# Trying replacements in a nanobody against a BLUF domain protein

The target is a BLUF domain-containing protein from an unclassified Methylophilus.

Target sequence: MKFVLYTSALDQSKYDPSIVSDIIRHARKQNVKHSITGVLLFDGSTFTQYIEGQADGVDRLMEKILLDERHNRVFIITVGATQTRLYDKWELGYIDLTSQASDPKNIISKKDLNVKAFHKLIDRFVVG

Starting nanobody, numbered sequentially: QVQLQESGGGLVQAGGSLRLSCAASAAVDSFSYVGWYRQAPGKERAAAAAAFSGSSGAAADSVKGRFTISRDNAKNTVYLQMNSLKPEDTAVYYCAAFINRPDSENYWGQGTQVTVSS

This is the structural model for those sequences.
Amino acid sequence: MKFVLYTSALDQSKYDPSIVSDIIRHARKQNVKHSITGVLLFDGSTFTQYIEGQADGVDRLMEKILLDERHNRVFIITVGATQTRLYDKWELGYIDLTSQASDPKNIISKKDLNVKAFHKLIDRFVVG
Amino acid sequence: QVQLQESGGGLVQAGGSLRLSCAASAAVDSFSYVGWYRQAPGKERAAAAAAFSGSSGAAADSVKGRFTISRDNAKNTVYLQMNSLKPEDTAVYYCAAFINRPDSENYWGQGTQVTVSS
């Protein structure tokens, strides 16, 4: 199996709380369609996502994400192989750091983020 | 570490074709991602075509059927074939790649200008 850890940005000039929930709802539908599981963190402006699944399904989904003209600023942190799913319970687990931390944008250091640090970070928060 | 250099841009009449090249200093079959982005005057940079490892790639809806991304592993080059060009395709085109190595990074070229005259 394959995984991708990546970030994307929410356009702050068009922010609406319903936009975040619509993004998550759409992502969950796409994840079911491609047999993908994963988790997403939102810090108020940036999404950080880990997705996992069969290589072909992950590749097709990533191409759709990268080519969505309404989302630009996708930044890949790492791509790798995994033998097992870490988040097989969720089409997309969601963590809203703005509701669970006092300084959400300081929780994630994107320069130092790797897969192990990301998974350790996920364990600190309630997944919805 | 990895250098990407675009070429093949220029002035072309509407309806014409161009083929952009992106020469890489590393083997292109080692790229987990290759893509072509474009930035029109006064607009944000947006992806035009992309291929994730193990796929033939796809193009954005605005250029689907007209633009095709490809790789030539023997030449360490990524291509963007642009057909049926329109004035709205006028932009600086950037090659981008991601290499999954110990120092995994996203790499960008410096860009090549494409100008489509009516």

All structures and outcomes here are computer predictions, and none has been tested in the lab.

## Trial 1: What happens with tyrosine in place of Ser53, lysine in place of Asn100 and arginine in place of Ser104?

Result: The nanobody is predicted to bind more weakly, so the starting design remains the parent sequence. In its CDR3 loop, Asn100 hydrogen-bonds to Thr78 and the Val79 backbone on a target strand, whereas lysine finds no steady partner. Arg104 reaches that backbone instead, apparently without compensating, and Tyr53 in CDR2 only grazes the target.

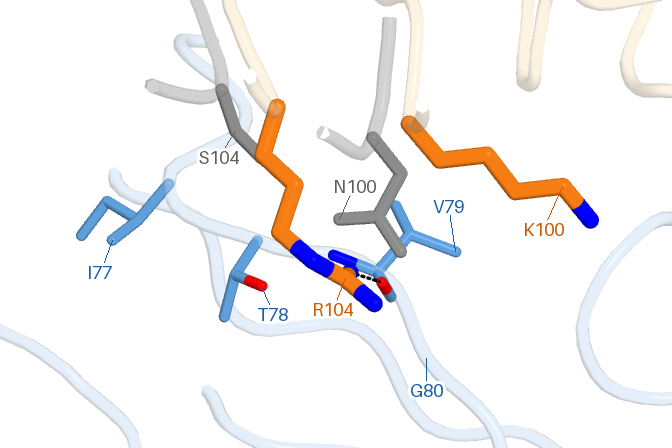
Arginine in place of Ser104 and lysine in place of Asn100 near target Thr78 and Val79, with old side chains gray, new ones orange and target residues blue. Dashes in these pictures mark polar contacts in a single prediction; the text follows the consensus of the predictions, so the two can differ.

## Trial 2: What about valine in place of Ala50, leucine in place of Phe52 and arginine in place of Ser55?

Result: Predicted binding is about the same, and the parent sequence stays. These CDR2 positions face a target helix, where leucine gives up most of Phe52's broad contact. Val50 covers more of the helix and Arg55 forms salt bridges with target Asp56 and Glu63, though near the like-charged Arg60. Gains and losses may cancel.

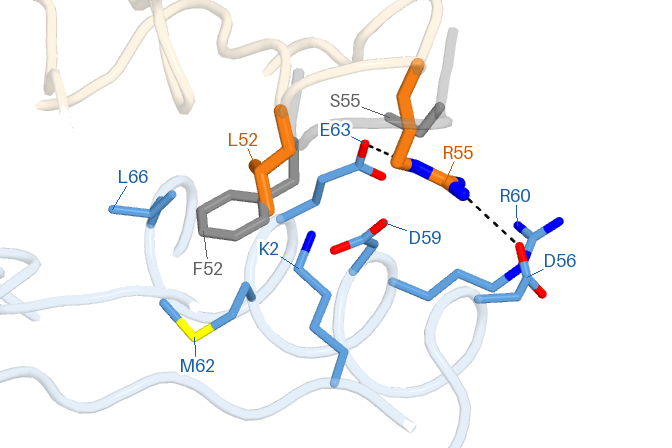
Leucine in place of Phe52 and arginine in place of Ser55, near target Asp56, Asp59 and Glu63.

## Trial 3: How do tyrosine in place of Ser53, arginine in place of Gly54 and methionine in place of Phe98 fare?

Result: The set is computed to be unfavorable. Neither large CDR2 side chain finds a real foothold. In CDR3, Phe98 rests against target Ile76 and Val79, while the flexible methionine leaves Val79 for Ile77 and Thr78. The nanobody's Asn100 also loses its backbone hydrogen bond to the target.

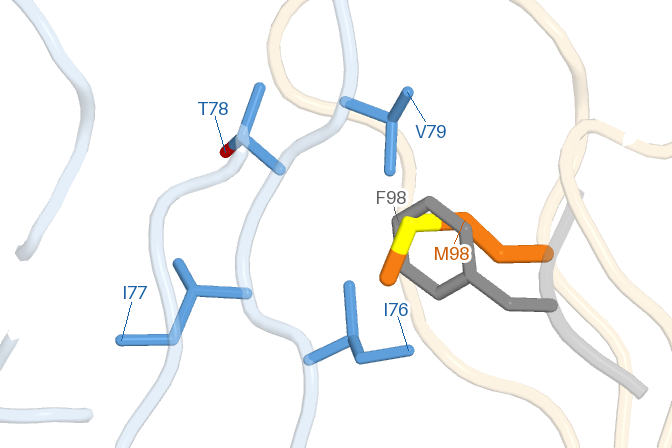
Methionine in place of Phe98, beside target Ile76 to Val79.

## Trial 4: What follows from glycine in place of Ser32, threonine in place of Ser53 and aspartate in place of Asn100?

Result: These replacements are predicted to destabilize the complex. Glycine removes a CDR1 contact with target Val79, and Thr53 has no steady partner. Asp100 trades its strand hydrogen bonds for a salt bridge with target Lys2. The nanobody shifts, which costs Phe52 its hold on target Glu63's hydrogen bond and on Ile76.

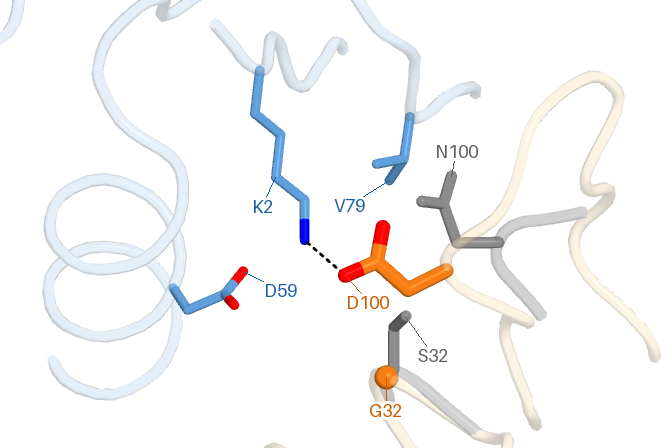
Aspartate in place of Asn100 and glycine in place of Ser32 near target Lys2 and Val79, with the old binder overlaid on the new pose.

## Trial 5: What do arginine in place of Gly57 and leucine in place of Phe98 do?

Result: Weaker binding is predicted. Arg57 in CDR2 finds no partner, and the nanobody's Phe52 and Ser55 both lose hydrogen bonds to target Glu63. Leu98 no longer reaches target Ile76, suggesting that the aromatic ring spans this greasy patch better.

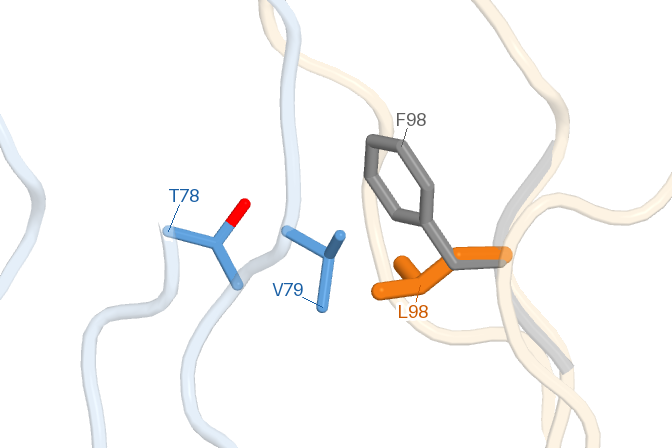
Leucine in place of Phe98 near target Thr78 and Val79, with the old binder overlaid on the new pose.

## Trial 6: What about glycine in place of Ala51 and leucine in place of Ser53?

Result: The pair is computed to be strongly unfavorable, with no reliable binding position found. Both original residues touch the target only lightly, so their contacts don't explain this. Glycine may loosen CDR2, or leucine may suit the charged surroundings poorly.

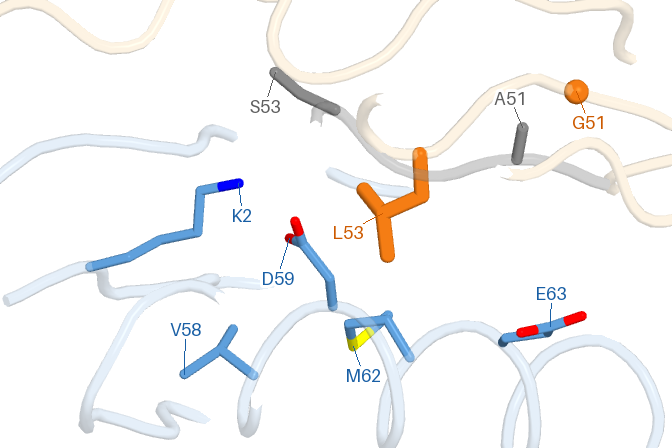
Leucine in place of Ser53 and glycine in place of Ala51, near target Lys2, Asp59 and Glu63.

## Trial 7: How do aspartate in place of Ser32, serine in place of Asn100 and proline in place of Ser104 fare?

Result: This design is predicted to bind more tightly and becomes the parent sequence. Pro104 settles against target Thr78 and may stiffen CDR3. Ser100 stays against target Val79 without asparagine's hydrogen bonds, while Asp32 only brushes it. The nanobody's Ser53 gains a hydrogen bond to target Asp59. No single replacement can take the credit.

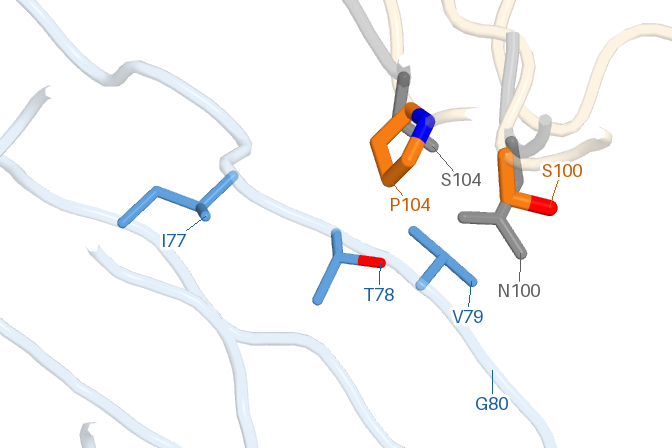
Serine in place of Asn100 and proline in place of Ser104, near target Thr78 and Val79.

## Trial 8: What happens with lysine in place of Ala50, serine in place of Phe52 and isoleucine in place of Asn106?

Result: The trio is predicted to destabilize the complex severely, and its arrangement is uncertain. In the parent sequence, Ala50 meets target Leu67, Phe52 covers Met62, Leu66 and Ile76, and Asn106 hydrogen-bonds to the Ile76 backbone. Adding charge beside this hydrophobic surface while removing the ring is a plausible cause.

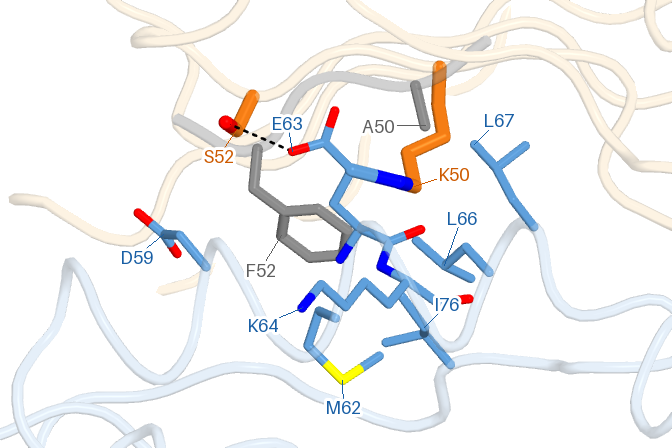
Serine in place of Phe52 and lysine in place of Ala50, near target Met62, Leu66 and Leu67.

## Trial 9: What about tyrosine in place of Ser55, aspartate in place of Gly57 and tyrosine in place of Pro104?

Result: Predicted binding is far weaker, and the model cannot place the nanobody with confidence. The replacements remove the serine that hydrogen-bonds to target Glu63 and the proline against Thr78. Asp57 could also be repelled by Glu63.

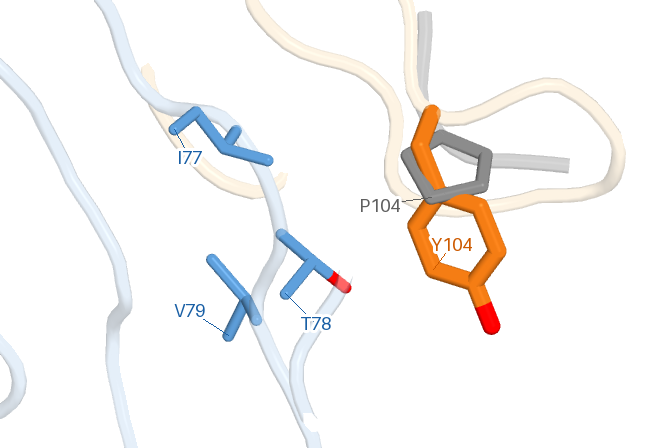
Tyrosine in place of Pro104, near target Ile77, Thr78 and Val79.

## Trial 10: What do serine in place of Gly54 and tyrosine in place of Asn106 do?

Result: The pair is computed to be favorable and is carried into the parent sequence. Position 106 in CDR3 keeps its hydrogen bond to the target's Ile76 backbone and now lays a ring against Phe75 and Ile76. That added packing is the likelier explanation, since Ser54 makes no steady contact here.

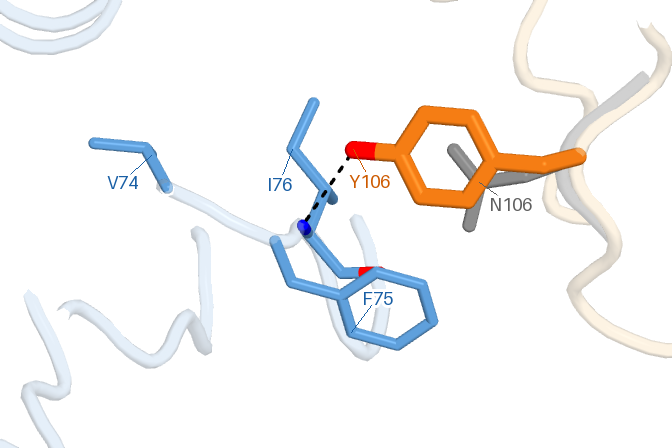
Tyrosine in place of Asn106, beside target Phe75 and Ile76.

## Trial 11: How do tryptophan in place of Tyr33 and tyrosine in place of Phe98 fare?

Result: The nanobody is predicted to bind more weakly. Tyr33 in CDR1 bridges target Leu66 and Ile76, but tryptophan keeps only Leu66. Tyr98 gains a hydrogen bond to the target's Ile77 backbone yet covers less of the strand. Lost packing may outweigh the new bond.

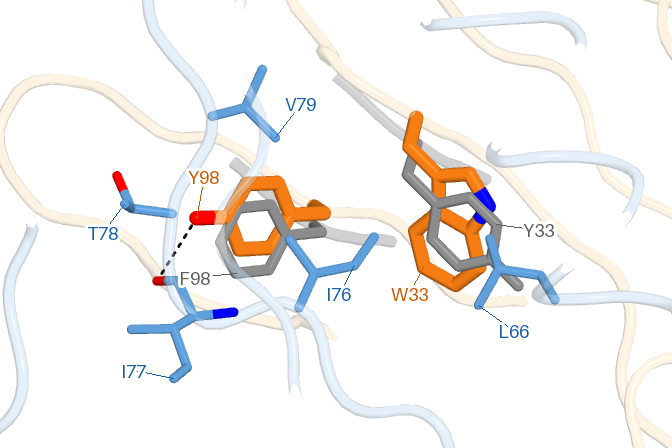
Tyrosine in place of Phe98 and tryptophan in place of Tyr33, near target Leu66, Ile76 and Ile77.

## Trial 12: What follows from serine in place of Asp29, threonine in place of Ser56 and threonine in place of Asp103?

Result: These replacements are predicted to stabilize the complex, giving a new parent sequence. None of the three loop positions steadily touches the target before or after, but the nanobody's Ser54 gains hydrogen bonds to target Ala55 and Asp59. The effect seems indirect, perhaps through loop shape or less negative charge near an acidic helix.

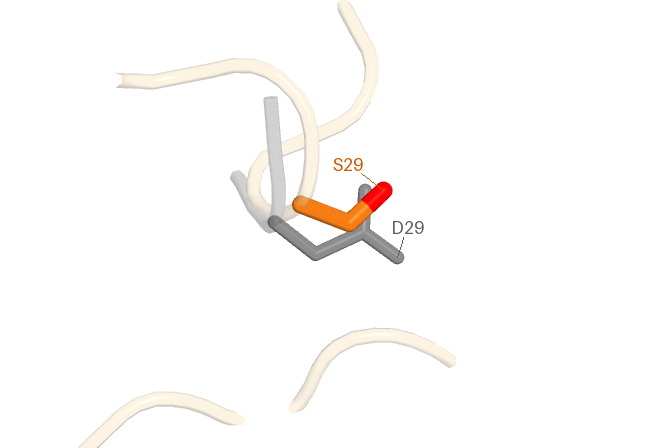
Serine in place of Asp29, with no target residue close enough to draw.

## Trial 13: What about phenylalanine in place of Asp32, phenylalanine in place of Ala51 and isoleucine in place of Ser54?

Result: Much weaker binding is predicted. Isoleucine lies against target Asp56 but lacks serine's hydroxyl, and the hydrogen bonds to Ala55 and Asp59 disappear. Phe32 merely retains the contact with target Val79. Phe51 finds no partner and may distort CDR2, as its neighbors lose contacts with target Glu63 and Leu67.

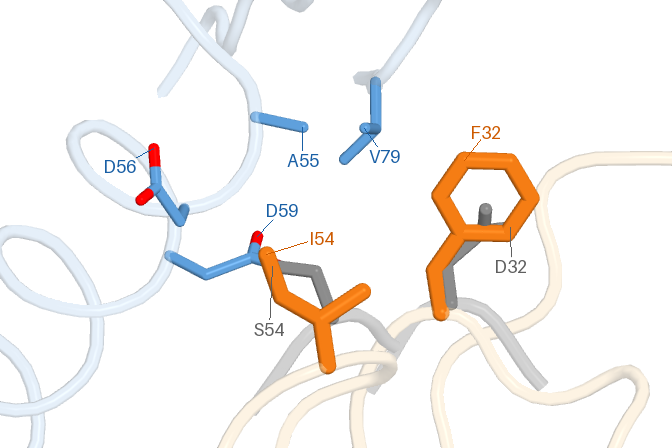
Isoleucine in place of Ser54 and phenylalanine in place of Asp32, near target Ala55, Asp59 and Val79.

## Trial 14: What happens with tyrosine in place of Asp32, valine in place of Ser55 and threonine in place of Tyr106?

Result: The combination is computed to be unfavorable, even though Tyr32 reaches widely across the target and hydrogen-bonds to its Asp59. Val55 cannot keep serine's hydrogen bond to target Glu63, and Thr106 lets go of Phe75 and Ile76. Extra contact in one spot apparently fails to repay these losses.

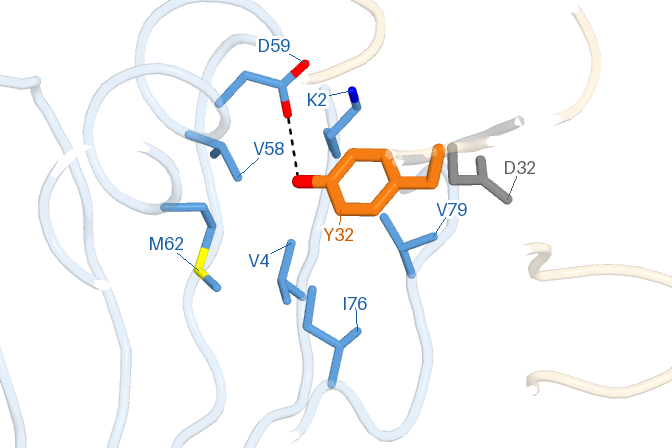
Tyrosine in place of Asp32, near target Lys2, Asp59, Ile76 and Val79.

## Trial 15: How do threonine in place of Tyr33 and arginine in place of Ser54 fare?

Result: The pair is predicted to destabilize the complex. Threonine seems too short to press against target Leu66 and Ile76. Arginine gives up Ser54's hydrogen bonds and forms no salt bridge, despite the acidic target residues nearby.

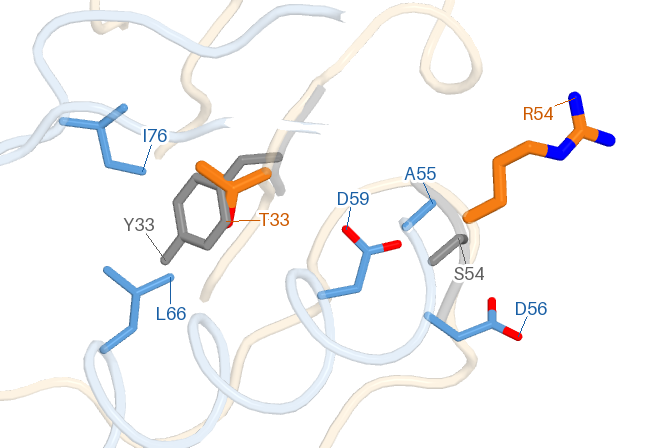
Arginine in place of Ser54 and threonine in place of Tyr33, near target Asp59, Leu66 and Ile76.

## Trial 16: What do lysine in place of Phe52 and proline in place of Ala58 do?

Result: Predicted binding weakens. Lysine only skims target Glu63, abandoning the ring's hydrophobic contacts, and Pro58 in CDR2 has no steady partner. The nanobody shifts and its Tyr33 reaches target Met62, seemingly an incomplete substitute.

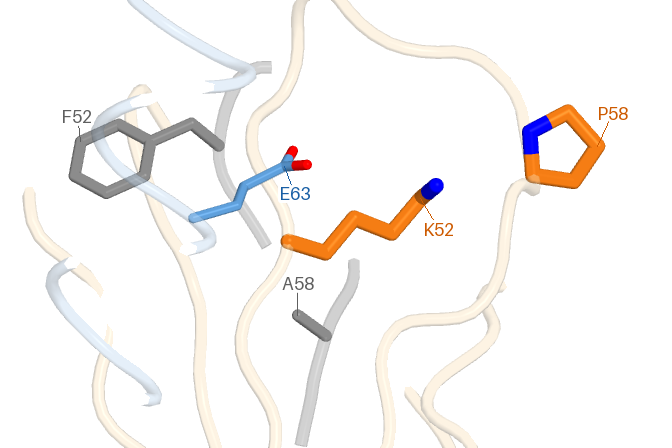
Lysine in place of Phe52 and proline in place of Ala58 near target Glu63, with the old binder overlaid on the new pose.

## Trial 17: What about leucine in place of Tyr33 and isoleucine in place of Tyr106?

Result: Predicted binding is essentially unchanged, so the parent sequence stays. Leu33 keeps target Leu66 but loses Ile76, and Ile106 makes no steady contact. The contacts don't explain this tolerance, which cautions against treating either tyrosine as essential.

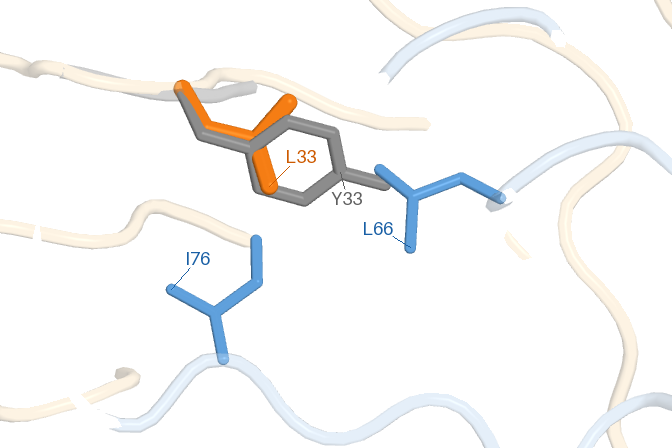
Leucine in place of Tyr33, near target Leu66 and Ile76.

## What this target wants from a binder

The best design combines the replacements from trials 7, 10 and 12. It has a confidently modelled interface and is predicted to bind far more tightly than the starting nanobody.

Final sequence: QVQLQESGGGLVQAGGSLRLSCAASAAVSSFDYVGWYRQAPGKERAAAAAAFSSSTGAAADSVKGRFTISRDNAKNTVYLQMNSLKPEDTAVYYCAAFISRPTPEYYWGQGTQVTVSS

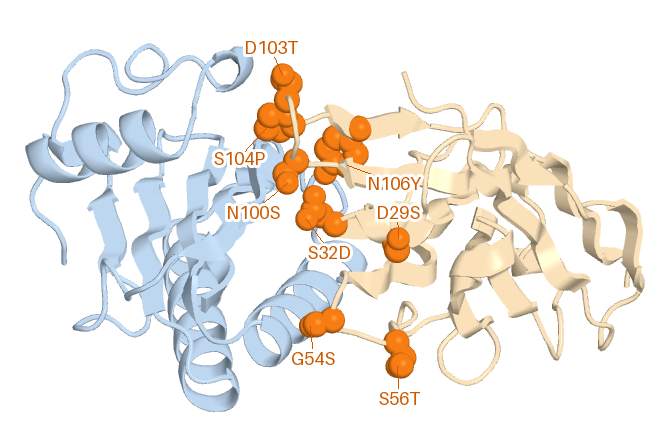
The final complex, with the target pale blue, the nanobody pale orange and the replaced side chains as orange spheres.

The predictions favor hydrophobic cover across the target's helix and strand. The nanobody's Phe52 spans target Met62, Leu66 and Ile76, Ala50 meets Leu67, and Phe98 lies along Ile76 to Val79. Tyrosines at nanobody positions 33 and 106 extend this cover, though aliphatic side chains are tolerated there as a pair.

Around that core, the predictions favor small polar residues. The nanobody's serines at 53, 54 and 55 hydrogen-bond to target Lys2, Ala55, Asp59 and Glu63, while its Ser100 and Pro104 fit against the strand.

Designs with bulky side chains at nanobody positions 53 or 54, charge at 50, 52, 57 or 100, or any replacement of Ala51 or Phe98 are all computed to fare worse. Since replacements always come in groups, these patterns are firmer guides to combinations than to single residues.